A loop phenylalanine, with alanine and threonine close by, is the landmark of this site on the ricin B lectin domain-containing protein from Aphanomyces astaci. The binder is a nanobody. Every structure here is computed, and every binding outcome is inferred from those models rather than measured.

Target sequence: MKRRQWFYDPVIQSIKSKSSRLCLDAPEHKHGGSVVLANCDPNNVNQKWVLNDFTGQIHHATHFGFSLGAPDDVDGLVRLLWSDKNNVNQHWNIKPVKANA

Starting nanobody: QVQLQESGGGLVQAGGSLRLSCAASGNIFRILIMGWYRQAPGKEREFVASITEGGNTVYADSVKGRFTISRDNAKNTVYLQMNSLKPEDTAVYYCAVLAQTEYDPYGAKAYWGQGTQVTVSS

Predicted structure:
Amino acid sequence: MKRRQWFYDPVIQSIKSKSSRLCLDAPEHKHGGSVVLANCDPNNVNQKWVLNDFTGQIHHATHFGFSLGAPDDVDGLVRLLWSDKNNVNQHWNIKPVKANA
Amino acid sequence: QVQLQESGGGLVQAGGSLRLSCAASGNIFRILIMGWYRQAPGKEREFVASITEGGNTVYADSVKGRFTISRDNAKNTVYLQMNSLKPEDTAVYYCAVLAQTEYDPYGAKAYWGQGTQVTVSS
């Protein structure tokens, strides 16, 4: 299992990879749609996310009804999944970021 | 458990303005995000704008500078002010929310309105 370190910016709603400094980007509004790392663009609607601290889900902010998931841990790929709070493949260990304002 | 009611659609000439409203009602614990989508005949539904509980907004490129989304958290109501309307803005506009209910306050679910027609004539 690969370790992933991501930073969430609640103002621009982006999730940035610590290592690559690229942003999570979901170009497709569908179940099983790819999630890629792309150049961060605060105007790109595909790079907007909302965290649900209660369930550990990461909801897409413009593709309503879909959440970030890892349905296949073997190759480390992430995808949009139909939001289902009972699907463990879309539960993330979300740490409070230093976004104390 | 959550019902959405859109209003404010209609017929307007190009260059005109309309204001859409959408009120959410029912067993609502919290609305994380509210938004608008549209669907023109023969096309897929597309994102227009969204606004978070804290007031952060996102707009599709095609509407930036012309449309303004706002929300009244006390009334669970979202608004879309549409200015400088063009014939290509003609569509059914749908309200959507990502909401938690008092029955399931930990799980967020998407809810959709039935839509309101906006027609922009040239």

Numbering is sequential along each chain, with no antibody scheme. The phenylalanine is target F64, surrounded by binder I33, Y37, S50, A96 and A110. Each design modifies the template, meaning the best sequence so far.

## Design 1: I33Q, N56S, A108V

Predicted affinity decreases sharply with I33Q, N56S and A108V, and no reliable pose emerges. In the template, binder I33 packs against target A61 and F64, while binder N56 hydrogen-bonds to the target's P10 backbone. Polar glutamine may suit that hydrophobic spot poorly, but its effect isn't isolated.

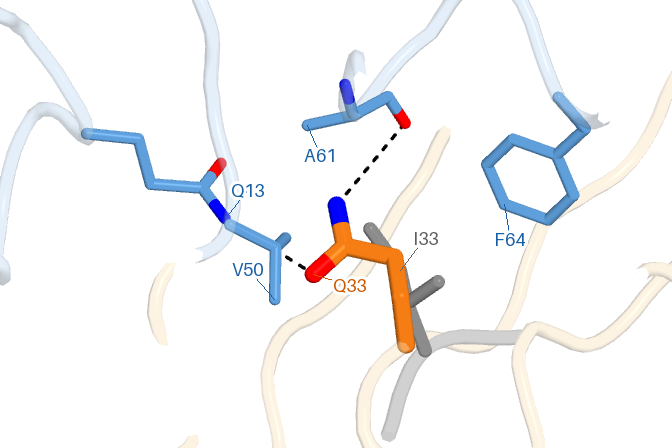
I33Q near target V50, A61 and F64, with the old side chain gray, the new one orange and target residues blue. The close-ups each come from a single predicted structure, whose polar contacts are dashed; a bond that most other predictions lack is treated as absent in the text.

## Design 2: A110T

A110T in CDR3 is predicted to bind worse. The alanine rests against target F64, and the variant cannot be placed with confidence. Threonine's branched, partly polar side chain may crowd the ring.

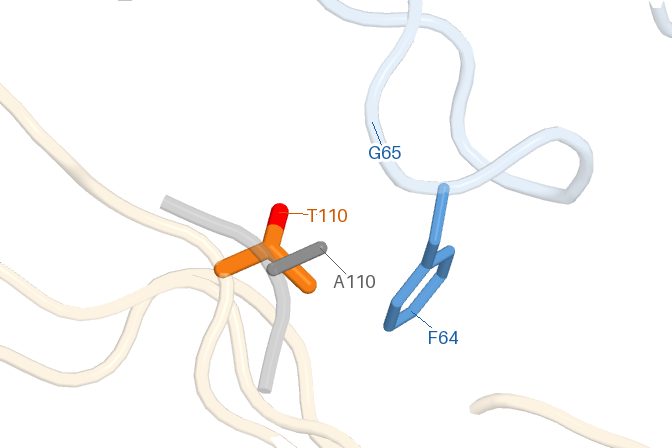
A110T beside target F64 and G65.

## Design 3: I33L

I33L in CDR1 improves predicted binding. Leucine keeps the contacts with target A61 and F64 and adds V50. Branching farther from the backbone probably lets the same hydrophobic volume fit this patch better. L33 joins the template.

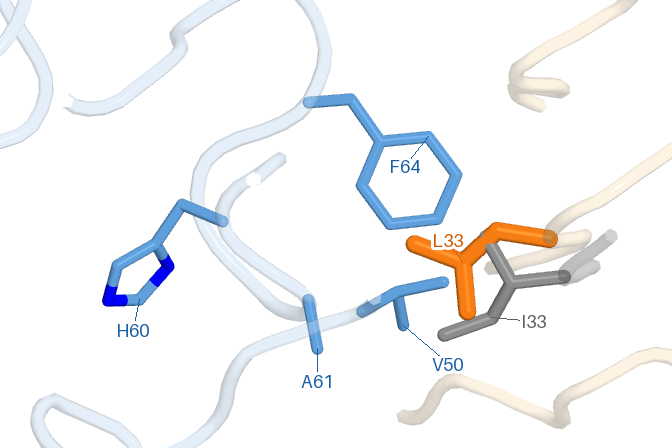
I33L with target V50, A61 and F64.

## Design 4: M34N, V58A, D104L

Together, M34N, V58A and D104L are predicted to destabilize the complex severely, leaving no dependable pose. Binder M34 only grazes the target, but V58 packs against target V45, K48 and T62, and binder D104 forms a salt bridge with target K85. Lost packing, lost charge or a disturbed fold could each contribute.

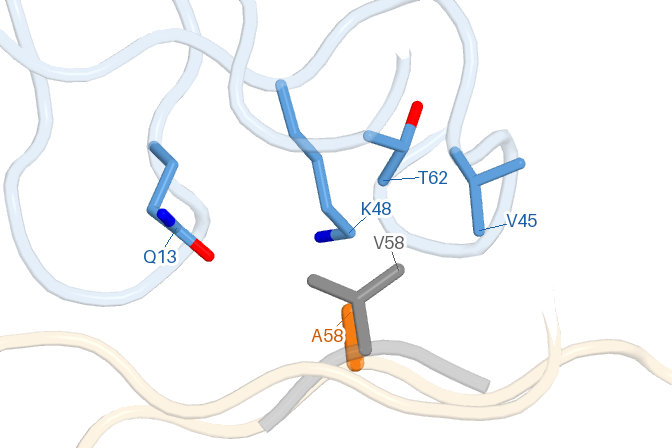
V58A with target V45, K48 and T62.

## Design 5: V58E

V58E in CDR2 greatly reduces predicted binding. No convincing pose results, despite the chance of pairing with target K48. The likely problem is burying a carboxylate where valine lies against target V45 and T62.

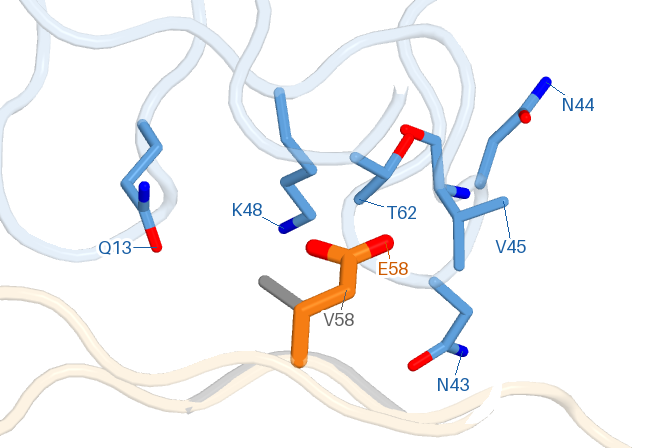
V58E laid onto the template's pose, near target V45, K48 and T62.

## Design 6: G107N

Predicted binding is essentially unchanged by G107N. The CDR3 glycine only skims target T55 and K85. Asparagine packs against that lysine without evident benefit, so the template keeps glycine.

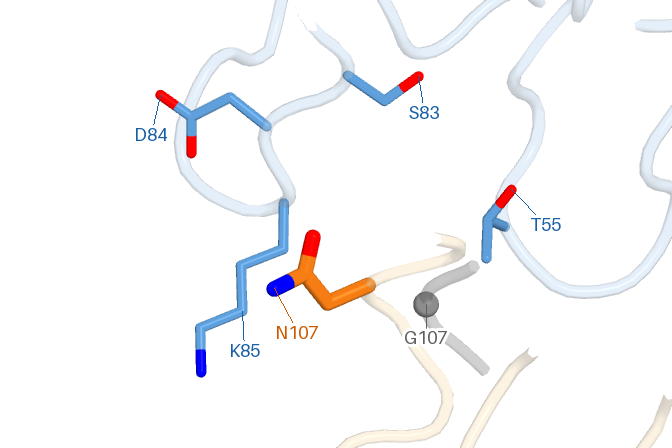
G107N near target T55 and K85.

## Design 7: D104N, A108I, A110G

The combination of D104N, A108I and A110G is predicted to be very harmful. It removes the charge facing target K85 and the methyl touching target F64, while adding bulk near target N52 and H59. Without a trustworthy pose, the cause stays open.

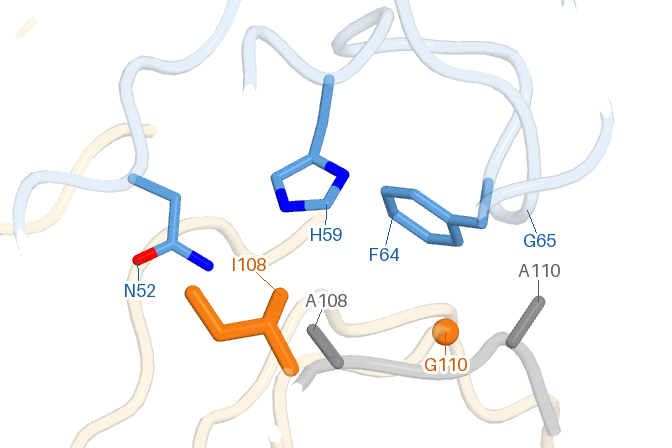
A108I and A110G with target N52, H59 and F64.

## Design 8: Y106F

Predicted affinity decreases with Y106F. The CDR3 ring still meets target F54 and now reaches K85, but its backbone hydrogen bond to target N52 disappears. That bond doesn't use the hydroxyl, so a small loop shift may be responsible.

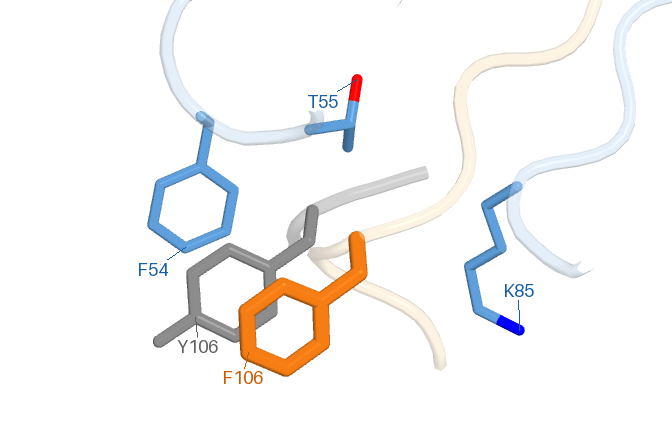
Y106F beside target F54 and K85.

## Design 9: Q100M, G107D, A108T

Q100M, G107D and A108T are predicted to stabilize the complex. Previously marginal CDR3 positions now engage: M100 lies against target F54, D107 against target K85, and T108 hydrogen-bonds to target N52 while packing against H59. Binder P105 also gains target F54. The loop seems to match both hydrophobic and polar surfaces better, though no single substitution can claim the gain. All three enter the template.

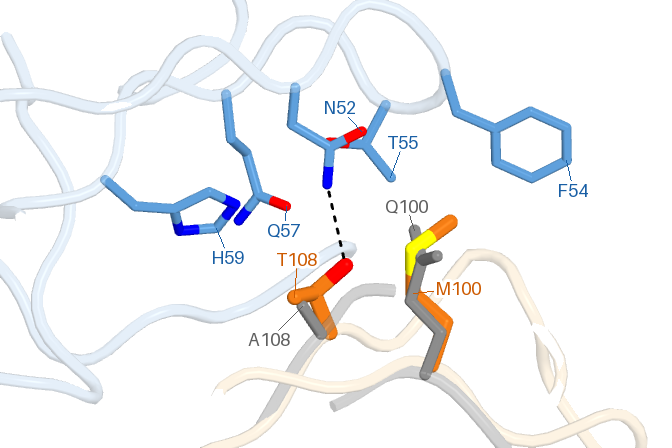
A108T and Q100M with target N52, F54 and H59.

## Design 10: V58I, M100E, D104E

V58I, M100E and D104E leave predicted binding about the same. I58 keeps valine's partners and adds target Q13. E100 trades packing against target F54 for a hydrogen bond to N52, and E104 loses the salt bridge to target K85. Gains and losses may cancel, and the template stays.

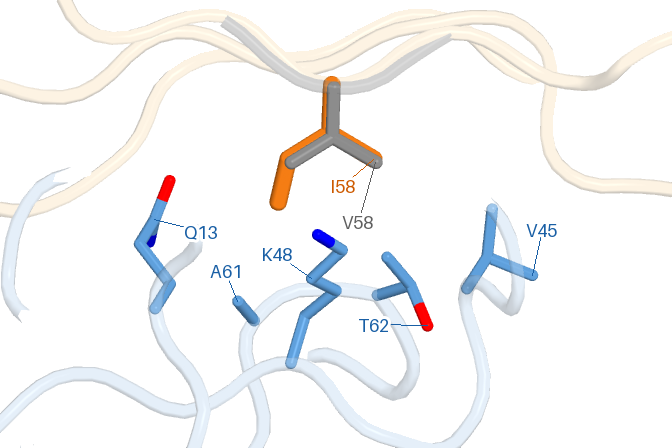
V58I with target Q13, V45, K48 and T62.

## Design 11: L33Y

L33Y is predicted to be harmful. Tyrosine hydrogen-bonds to the target's A61 backbone but loses V50, while binder S50 loses its hold on target A61 and F64. The larger ring apparently displaces a useful neighbour.

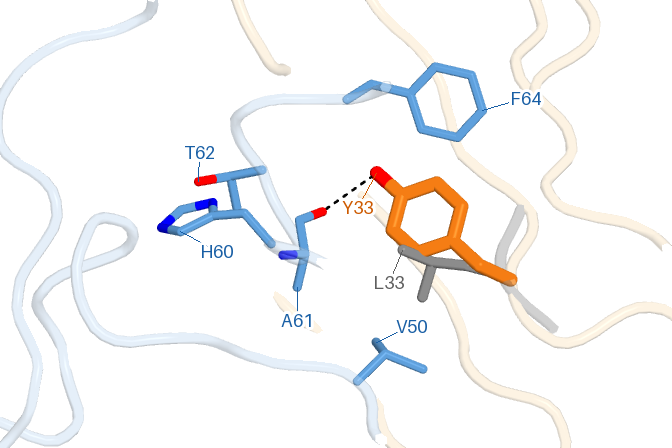
L33Y with target V50, A61 and F64.

## Design 12: L32K, V58I, Y59F

With L32K, V58I and Y59F, the nanobody is predicted to bind worse. K32 exchanges leucine's packing against target N52 for a hydrogen bond to the L51 backbone. I58 again adds target Q13, but binder S50 loses target A61 and F64. The lost packing may matter, though the substitutions aren't separated here.

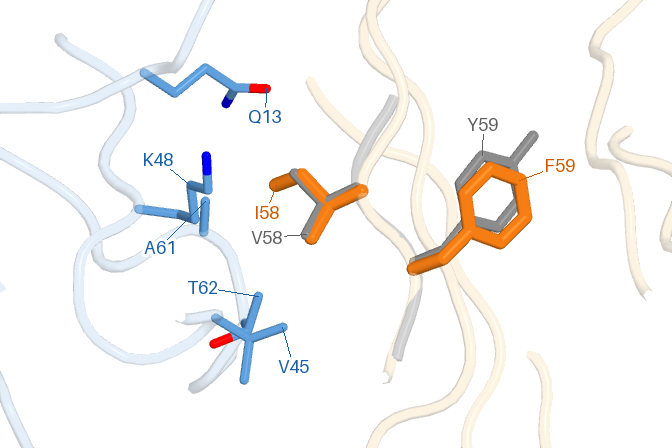
V58I and Y59F with target Q13, V45 and K48.

## Design 13: Y59F

Alone, Y59F is predicted to be harmless, and it isn't retained. Either ring merely brushes target V45. This suggests that design 12's decline comes from its other substitutions or from the combination.

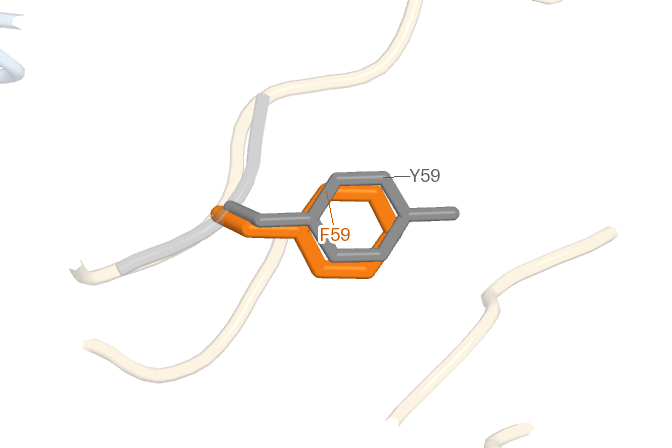
Y59F, with no target residue near enough to draw.

## Design 14: L33F

Predicted binding is reduced by L33F. As with tyrosine, contact with target V50 disappears and binder S50 loses target A61 and F64. The shared pattern implicates aromatic bulk more than the hydroxyl.

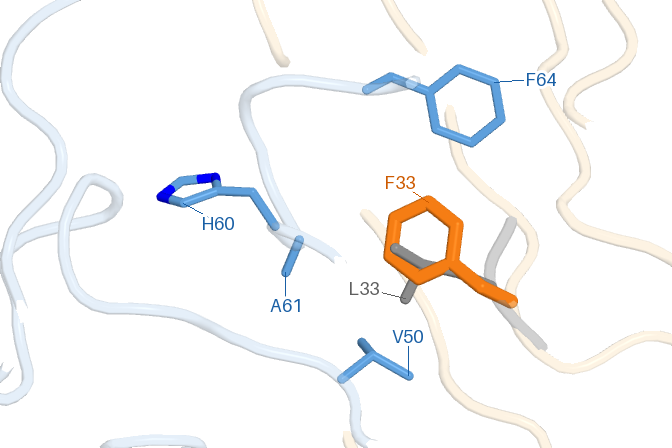
L33F with target V50, A61 and F64.

## Design 15: V58F, Y106F, D107Q

Predicted affinity holds roughly steady with V58F, Y106F and D107Q. F58 swaps target V45 for Q13 and A61, F106 keeps target F54, and Q107 hydrogen-bonds to target D84 and the K85 backbone. These additions may offset the cost Y106F shows alone. The template is unchanged.

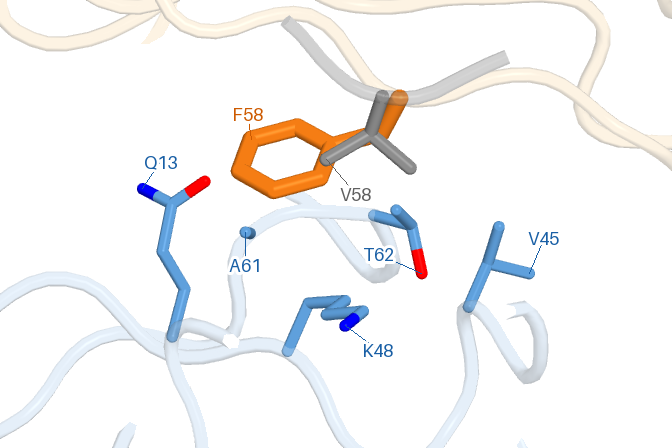
V58F with target Q13, K48, A61 and T62.

## Design 16: G35T, N56H, A96I

A large drop in predicted affinity follows G35T, N56H and A96I. H56 packs against target P10 and V11 but loses asparagine's hydrogen bond. T35 makes no lasting contact, and although I96 still touches target F64, binder Y37 and S50 stop packing against it. Extra bulk may distort that pocket.

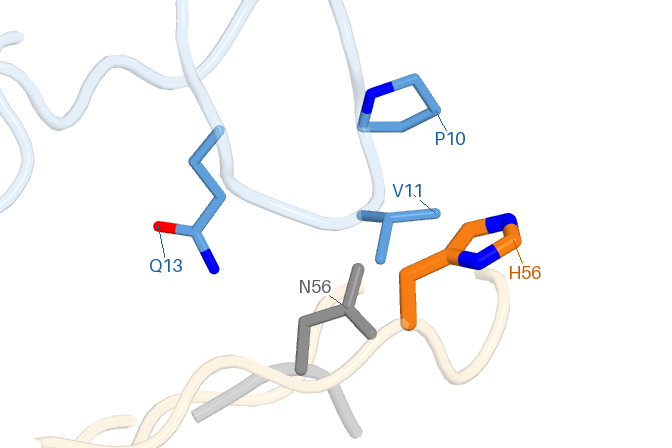
N56H with target P10, V11 and Q13.

## Design 17: L33P

L33P is predicted to bind far worse, with no credible pose. Proline probably cannot span target V50, A61 and F64 as leucine does, and it may distort the binder's backbone.

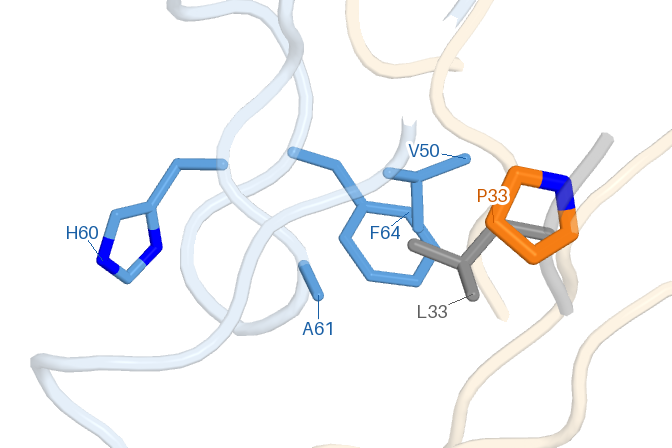
L33P laid onto the template's pose, near target V50, A61 and F64.

## Design 18: E102R

Predicted affinity increases with E102R, which enters the template. Neither residue at this CDR3 position touches the target consistently, so direct contacts don't explain the gain. Longer-range electrostatics or loop shape might.

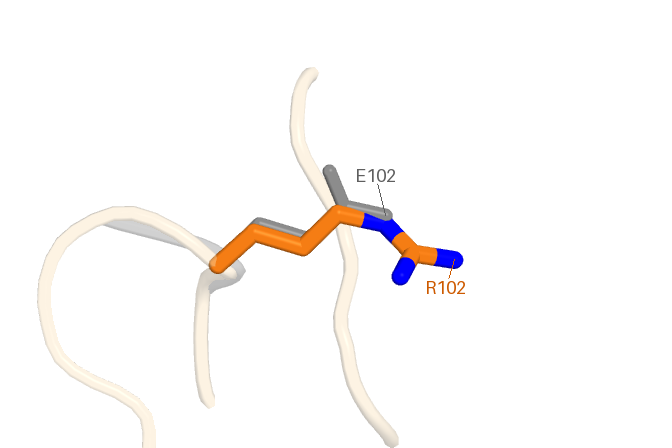
E102R, with no target residue near enough to draw.

## What the predictions favor

Design 18 is the best overall, carrying I33L, Q100M, E102R, G107D and A108T. It is predicted to bind far better than the start, with a confidently modelled interface.

Final nanobody: QVQLQESGGGLVQAGGSLRLSCAASGNIFRILLMGWYRQAPGKEREFVASITEGGNTVYADSVKGRFTISRDNAKNTVYLQMNSLKPEDTAVYYCAVLAMTRYDPYDTKAYWGQGTQVTVSS

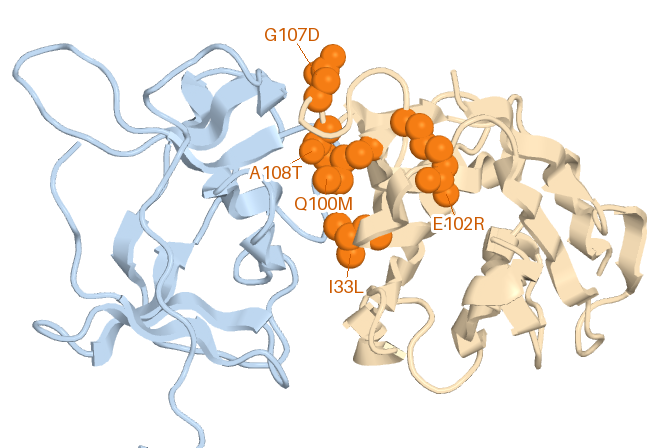
The final complex, with the target pale blue, the binder pale orange and side chains that differ from the start as orange spheres.

The predictions favor a snug pocket around target F64: leucine at binder position 33, Y37 and S50 hydrogen-bonding to the target backbone, and small alanines at 96 and 110. Target V45 and T62 are covered by binder F47 and a hydrophobic residue at 58, where valine serves and larger ones are tolerated in some combinations.

In CDR3, the favored arrangement puts M100, P105 and Y106 against target F54, T108 within hydrogen-bonding reach of target N52, and aspartates near target K85, though much of that evidence comes from grouped substitutions. Arginine is preferred to glutamate at binder position 102.

On the binder, the models argue against aromatics or proline at 33, glutamate at 58 and added bulk around the pocket. They also suggest judging each new contact against the ones it displaces.